Editing a nanobody against a COG2929 protein

The target is a COG2929 protein from a hydrothermal vent metagenome, possibly a single domain of it, and the binder is a 112-residue nanobody. All structures and binding changes here are computational predictions, not laboratory observations.

Target sequence: MDFEWDENKNKENIKNRNLDFKDVIPVFFDKNAVSYEDDRFHYPDGQRIIIIGESNNRLLYVAYAEIAEGKIIRIISARKAVKQDIQRYQRGY

Starting nanobody: EVQLVESGGGLVQAGGSLRLSCVASGIGSRLYLAAWYRQPPGNERDWVATIVASVTRYADSVKGRFTVSRDNAKNTLYLQMNSLEPEDTATYYCWDNTRRIWGQGTLVTVSS

This is the structural model for those sequences.
Amino acid sequence: MDFEWDENKNKENIKNRNLDFKDVIPVFFDKNAVSYEDDRFHYPDGQRIIIIGESNNRLLYVAYAEIAEGKIIRIISARKAVKQDIQRYQRGY
Amino acid sequence: EVQLVESGGGLVQAGGSLRLSCVASGIGSRLYLAAWYRQPPGNERDWVATIVASVTRYADSVKGRFTVSRDNAKNTLYLQMNSLEPEDTATYYCWDNTRRIWGQGTLVTVSS
Repeated sequence: MDFEWDENKNKENIKNRNLDFKDVIPVFFDKNAVSYEDDRFHYPDGQRIIIIGESNNRLLYVAYAEIAEGKIIRIISARKAVKQDIQRYQRGY
Repeated sequence: EVQLVESGGGLVQAGGSLRLSCVASGIGSRLYLAAWYRQPPGNERDWVATIVASVTRYADSVKGRFTVSRDNAKNTLYLQMNSLEPEDTATYYCWDNTRRIWGQGTLVTVSS
């Protein structure tokens, strides 16, 4: 299994944003995705990474972490891209 | 400061194999979303392969012949290139997508 998440977080994401983490997975297969480290907060269990990429003709902003020595992606939260995210994606960085 | 250094390029006959390495160094240099690109002589840089965790993606032209992998303990990205063709001749670059850093490139020349 390459992906995991907290089911309560997923339910919250579905309720608040109509966005199921299952539908986020294609973002990680987008060859044009861009990423950066999320340095806004200190996370005791590892570095959070932001990835911006397409899923089902929508551009998404996804927070994730690597666990199990980099073998598993844990999806933490996801939302639709906003203007700043779209600009990053269009530049390719 | 993070730096990427590619190695493993060289001259190889068609049908041969090469393994490219890209070592990331510096504080905070762990690779997360990383990729290989290549620039054929006189052309623009083309995407070859991307890896994030265990997820890999490949350009159609290399699928089935090239394998990207990552060794987190060595902070190294690899590109195993098999069944090489003259059209694979290019300078190959490592790309750290997360930090937006390119390596210096390593030249691969495939002769018939």

Residues are numbered sequentially along each chain, without an antibody numbering scheme. The starting nanobody sits across the target's strands and a neighboring helix. CDR1 covers target Gln47, Ile49 and Ile51, while CDR2 reaches Phe3, Phe28 and Phe29. CDR3 follows the target strand around Ser35, and framework Arg70 forms a salt bridge with target Glu66. Each step edits the reference, meaning the best design so far, and is compared with it.

1. T98I changes a CDR3 threonine that hydrogen-bonds to target Ser35 and packs against Tyr36, Glu37 and Ile49. The edit is predicted to destabilize the complex. Isoleucine keeps much of the packing but loses the Ser35 bond and the Glu37 contact, suggesting that a greasier side chain cannot make up for the hydroxyl.

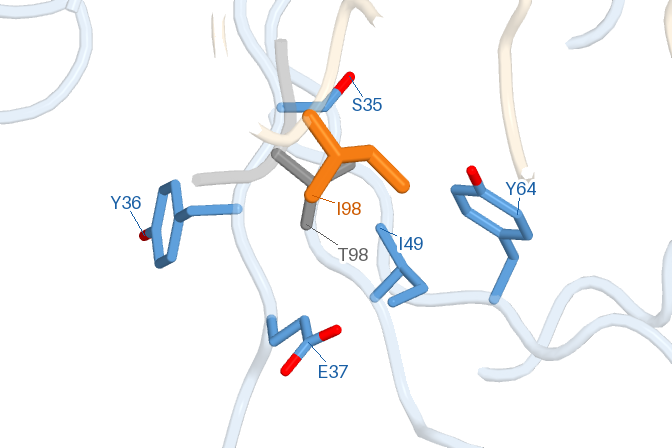
T98I beside target Ser35, Tyr36 and Ile49, with the old side chain gray, the new one orange and the target blue. Throughout, dashed lines are the polar contacts of just the one model drawn; some don't hold up in repeat predictions, and the text doesn't count them.

2. R100H replaces a CDR3 arginine resting against target Tyr93. This is predicted to be advantageous, and His100 joins the reference. Histidine touches the same tyrosine, so the contacts do not explain the gain, though a compact, mostly neutral ring may suit an aromatic neighbor.

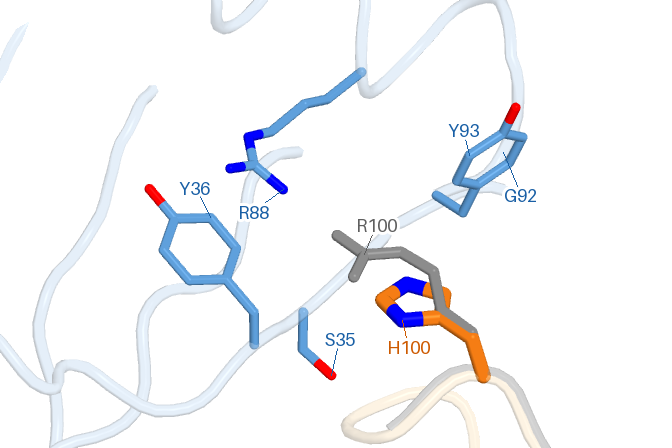
R100H near target Arg88, Gly92 and Tyr93.

3. Y32L alters the CDR1 tyrosine lying across target Gln47, Ile49 and Glu66. It is predicted to be very damaging. Leucine no longer reaches Gln47, and CDR2 loses contacts with target Lys71 and Phe3. The broad ring probably helps seat the neighboring loop as well as covering its own patch.

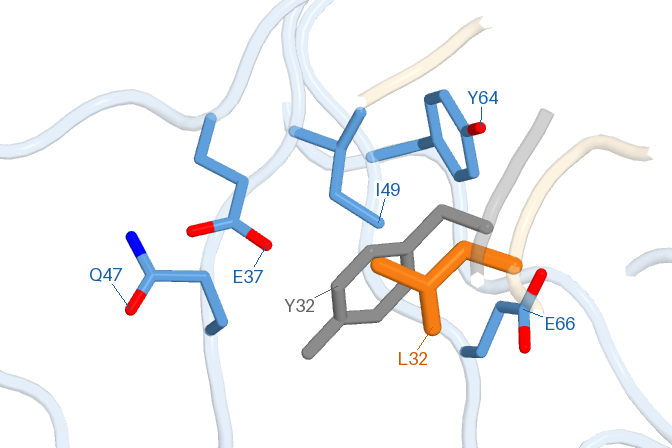
Y32L with target Gln47, Ile49 and Glu66.

4. V55Y enlarges a CDR2 valine that packs against target Phe3 and Phe29. The change is predicted to destabilize the complex. Tyrosine keeps those partners and hydrogen-bonds to target Asp2, but binder Leu33 and Val52 lose contact with target Ser35 and Tyr64, respectively. The extra bulk may disturb the fit elsewhere.

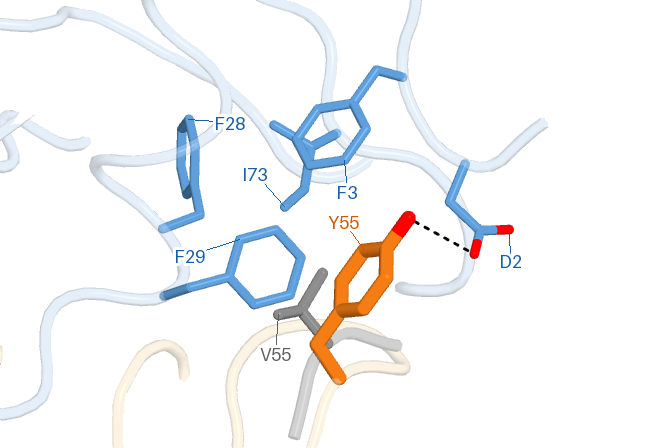
V55Y among target Asp2, Phe3 and Phe29.

5. R57N shortens a CDR2 arginine that lies against target Phe29 and hydrogen-bonds to its backbone. It is predicted to stabilize the complex, so Asn57 is carried forward. Asparagine keeps the packing without the bond, which does not account for the improvement. Removing a positive charge in the vicinity of target Lys31 might help.

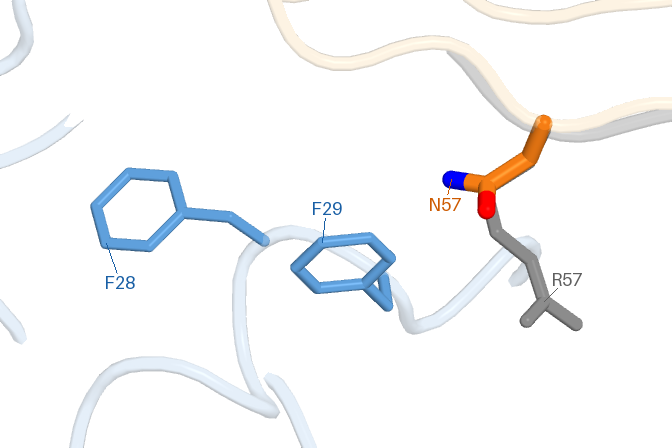
R57N next to target Phe28 and Phe29.

6. R30K+N57Y changes the CDR1 arginine paired with target Glu66 and the asparagine touching target Phe29. Together the edits are predicted to be advantageous, and both enter the reference. Lys30 only grazes Glu66, whereas Tyr57 spreads over target Phe29, Asp30 and Lys31 and hydrogen-bonds to the backbone of Asp30 and Lys31. That wider coverage is a plausible cause, but this step cannot separate the edits.

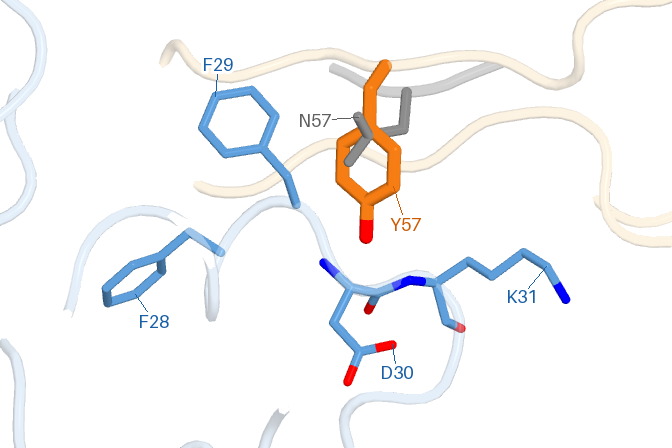
N57Y alongside target Phe29, Asp30 and Lys31.

7. S54G+Y57N replaces that tyrosine and a CDR2 serine that hydrogen-bonds to target Asp2 and the Lys71 backbone. The pair is predicted to destabilize the complex severely. Gly54 merely brushes target Met1, Asn57 touches only Lys31, and binder Val52 leaves target Tyr64 and Ile73. CDR2 seems to loosen broadly, though either edit could be responsible.

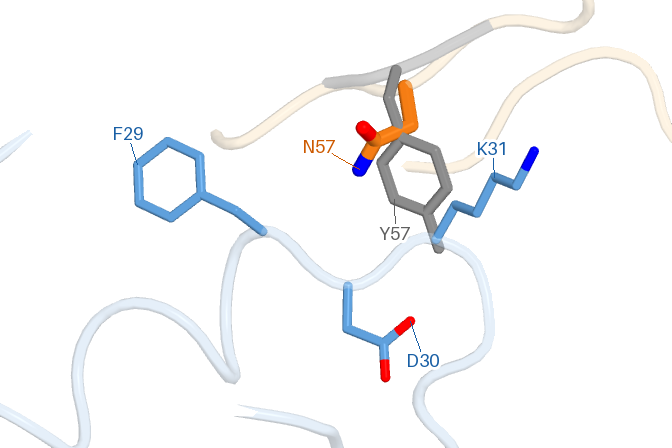
Y57N near target Phe29, Asp30 and Lys31, with the old binder laid onto the new pose.

8. S54N+V55A changes the same serine and the valine beside it, which now touches target Asp2, Phe3 and Phe29. The combination is predicted to be damaging. Asn54 stays against target Lys71 and makes a backbone hydrogen bond with Gly70, while Ala55 touches Met1 and Phe29. Losing the Asp2 and Phe3 contacts may be the cost, with each edit's share unknown.

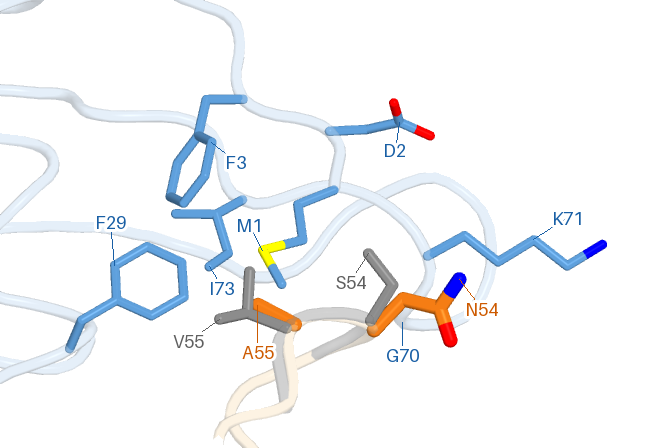
S54N+V55A near target Met1, Phe29, Gly70 and Lys71.

9. Y32V returns to the tyrosine covering target Gln47, Ile49 and Glu66. The edit is predicted to be highly damaging. No reliable binding arrangement emerges, so there are no new contacts to read. As with leucine, a smaller aliphatic side chain seems unable to span this patch.

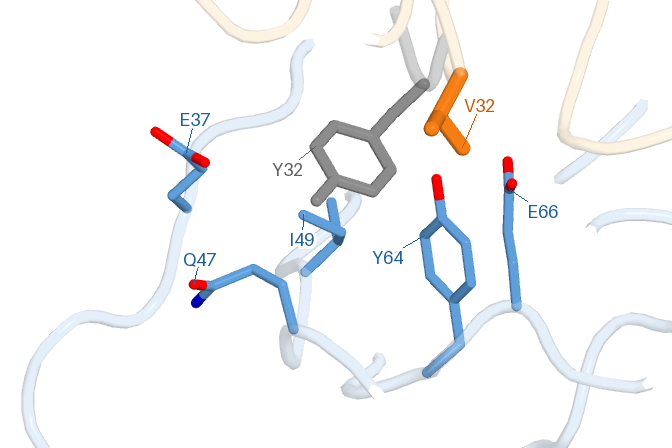
Y32V laid onto the earlier pose, beside target Gln47, Ile49 and Glu66.

10. T98P replaces the threonine whose side chain and backbone hydrogen-bond to target Ser35, and which packs against Tyr36 and Ile49. Proline is predicted to destabilize the complex. It touches Ser35 and Tyr36, but the bonds and the Ile49 contact disappear. Having neither a hydroxyl nor a backbone NH, it is probably a poor partner for this strand.

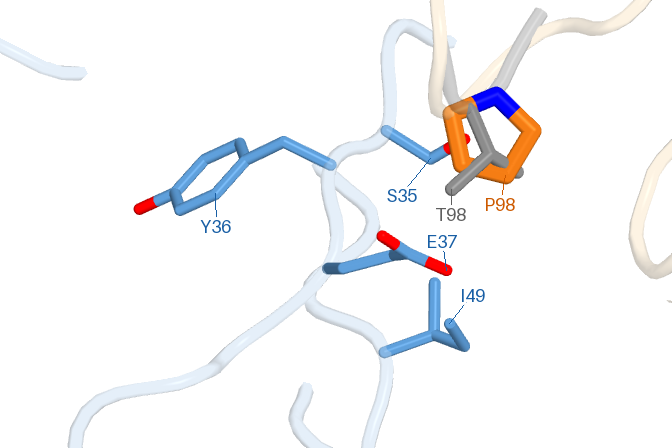
T98P with target Ser35, Tyr36 and Ile49.

11. N97M changes a CDR3 asparagine that touches target Val34 and hydrogen-bonds to the Ala33 backbone and to Ser35, both backbone and side chain. This is predicted to be strongly destabilizing. Methionine bonds to Ser35 only through its own backbone, and binder Tyr57 loses part of its hold on target Asp30 and Lys31. The amide likely supplies a polar fit that a hydrophobic chain cannot.

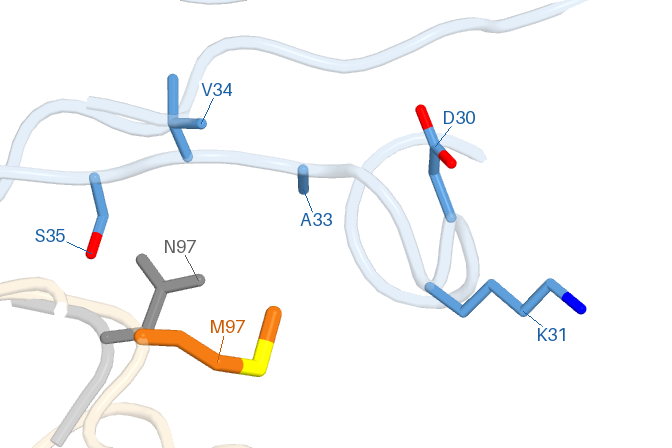
N97M beside target Ala33, Val34 and Ser35.

12. T98D puts a charge in place of the threonine bonded to target Ser35 and packed against Tyr36 and Ile49. It is predicted to be severely damaging. The model finds no convincing placement for the nanobody. A carboxylate may be unwelcome so close to hydrophobic Ile49 and acidic Glu37 on the target.

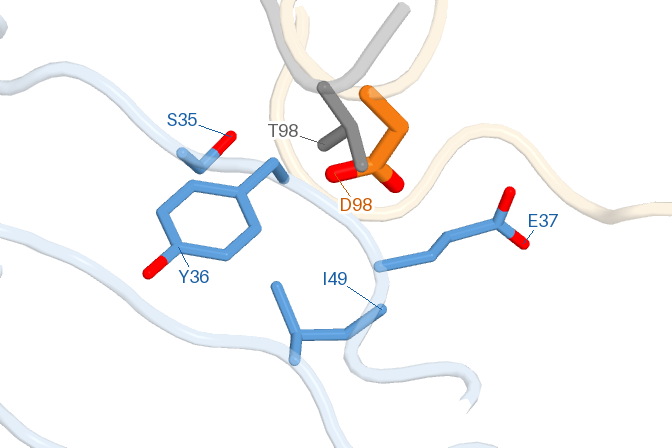
T98D laid onto the earlier pose, near target Ser35, Glu37 and Ile49.

13. S54T adds a methyl group to the serine that hydrogen-bonds to target Asp2 and the Lys71 backbone. The edit is predicted to destabilize the complex. Threonine still rests on Lys71, but those bonds vanish, and binder Val52, Val55 and Tyr57 also lose contacts. Branching close to the backbone may nudge the loop out of place.

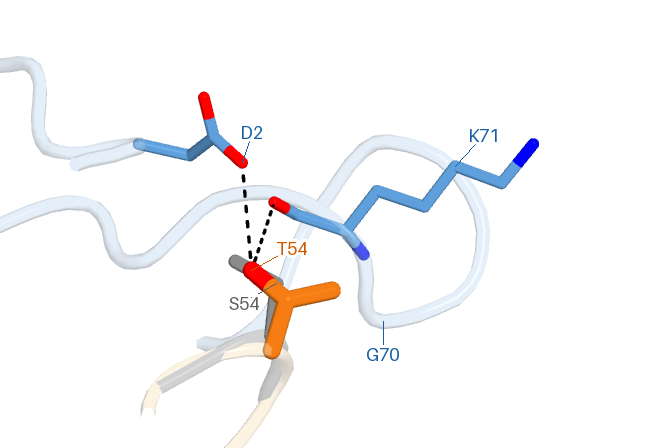
S54T with target Asp2, Gly70 and Lys71.

14. Y57R restores the original arginine in place of the tyrosine spanning target Phe29, Asp30 and Lys31. It is predicted to be very damaging. Arginine packs against Phe29 and bonds to its backbone, but abandons Asp30 and Lys31. This single edit shows a clear predicted preference for tyrosine over arginine, probably because the neutral ring covers more of this loop.

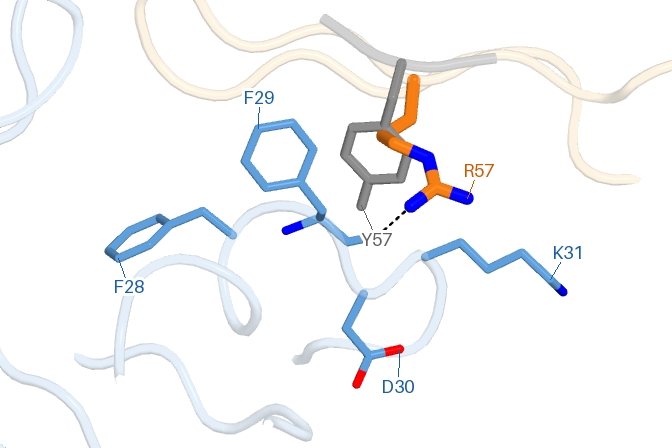
Y57R beside target Phe29, Asp30 and Lys31.

15. N97S shortens the asparagine that engages target Ala33, Val34 and Ser35. The change is predicted to destabilize the complex greatly. No dependable structure of the pair results. Polarity alone appears insufficient, and the amide's reach and its ability to both donate and accept hydrogen bonds may matter.

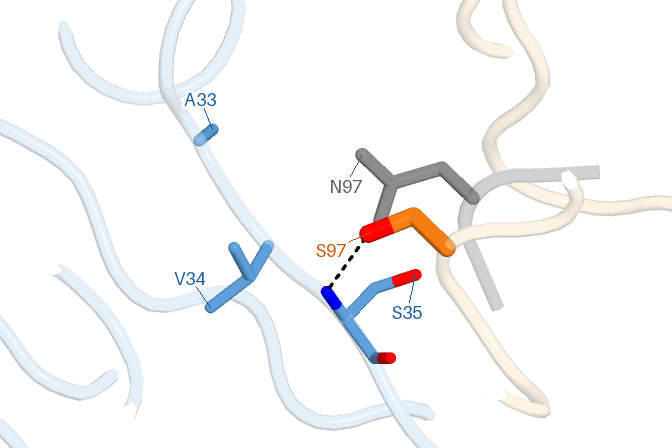
N97S with target Ala33, Val34 and Ser35.

16. V52F+S54E changes a CDR2 valine nestled against target Phe28, Tyr64 and Ile73, along with the serine bonded to target Asp2 and Lys71. The pair is predicted to be highly damaging. Phe52 trades Ile73 for Ile51, and Glu54 turns to target Met1. Binder Tyr32, Leu33 and Trp47 all lose contacts. Crowding by the ring or repulsion from target Asp2 could contribute, but neither edit is tested alone.

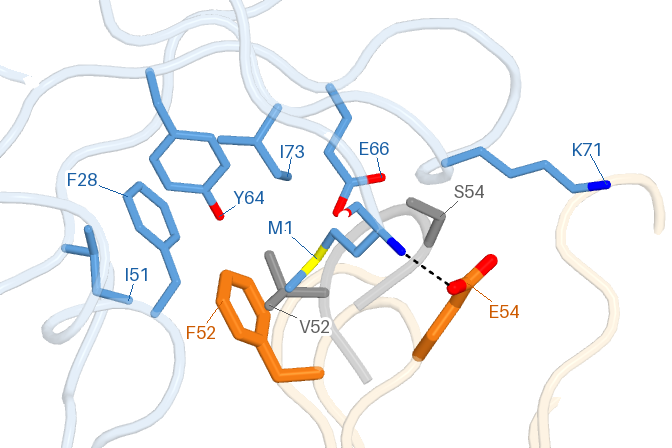
V52F+S54E among target Met1, Phe28, Ile51 and Tyr64.

17. S54R puts a long, charged side chain in place of the serine bonded to target Asp2 and the Lys71 backbone. It is predicted to be tolerated, with little change, and the reference keeps serine. Arginine packs against Lys71 despite their like charges and gives up the hydrogen bonds. Those bonds therefore seem replaceable, although the contacts leave unclear what compensates.

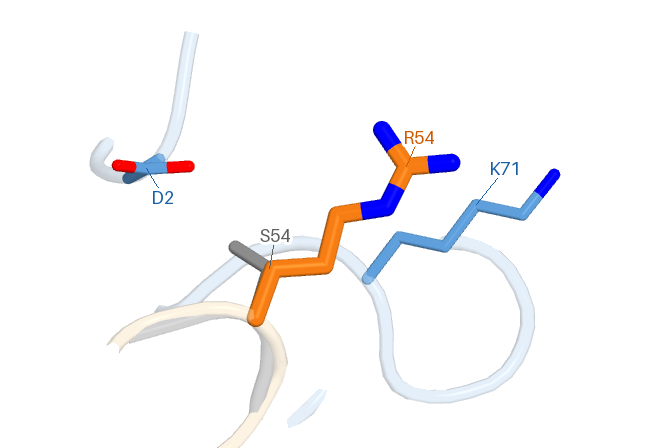
S54R near target Asp2 and Lys71.

18. S54M+V55G replaces that serine and the valine touching target Asp2, Phe3 and Phe29. Together they are predicted to destabilize the complex sharply. The nanobody shifts, with Met54 entering the cluster of target Met1, Phe3, Phe28, Phe29 and Ile73, and Gly55 making no lasting contact. Binder Tyr32 leaves target Gln47, and binder Trp47 leaves target Lys31. The new hydrophobic packing apparently fails to offset these losses, for which neither edit can be singled out.

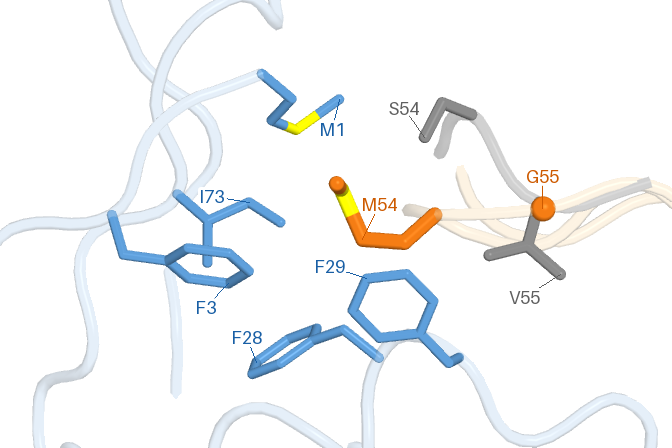
S54M+V55G near target Phe3, Phe28, Phe29 and Ile73, with the old binder laid onto the new pose.

The best design overall comes from step 6 and carries R30K+R57Y+R100H relative to the start. It is predicted to form a far more stable complex, with a confidently modelled interface.

Final nanobody: EVQLVESGGGLVQAGGSLRLSCVASGIGSKLYLAAWYRQPPGNERDWVATIVASVTYYADSVKGRFTVSRDNAKNTLYLQMNSLEPEDTATYYCWDNTRHIWGQGTLVTVSS

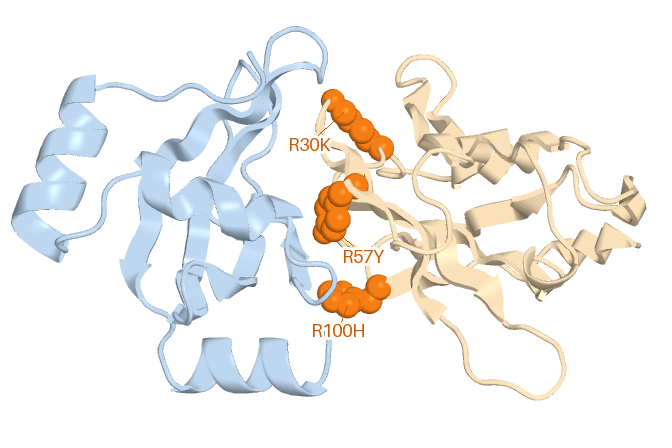
The final complex, with the target pale blue, the binder pale orange and side chains that differ from the start as orange spheres.

The predictions favor a binder that hydrogen-bonds precisely to the target around Ser35, using Asn97 and Thr98. They also favor broad tyrosine rings, with Tyr32 over target Gln47, Ile49 and Glu66, and Tyr57 along Phe29 to Lys31. Compact valines at binder positions 52 and 55 fit the target's phenylalanine-rich patch, though position 52 is never edited alone. Serine or arginine serves at 54, and histidine is preferred to arginine at 100. Salt bridges from binder Arg70 to target Glu66 and binder Arg99 to target Glu37 persist but are untested.

The predictions disfavor smaller aliphatic residues at 32, threonine at 54, tyrosine at 55 and arginine at 57. They also argue against replacing Asn97 or Thr98, where every alternative tried is predicted to weaken binding.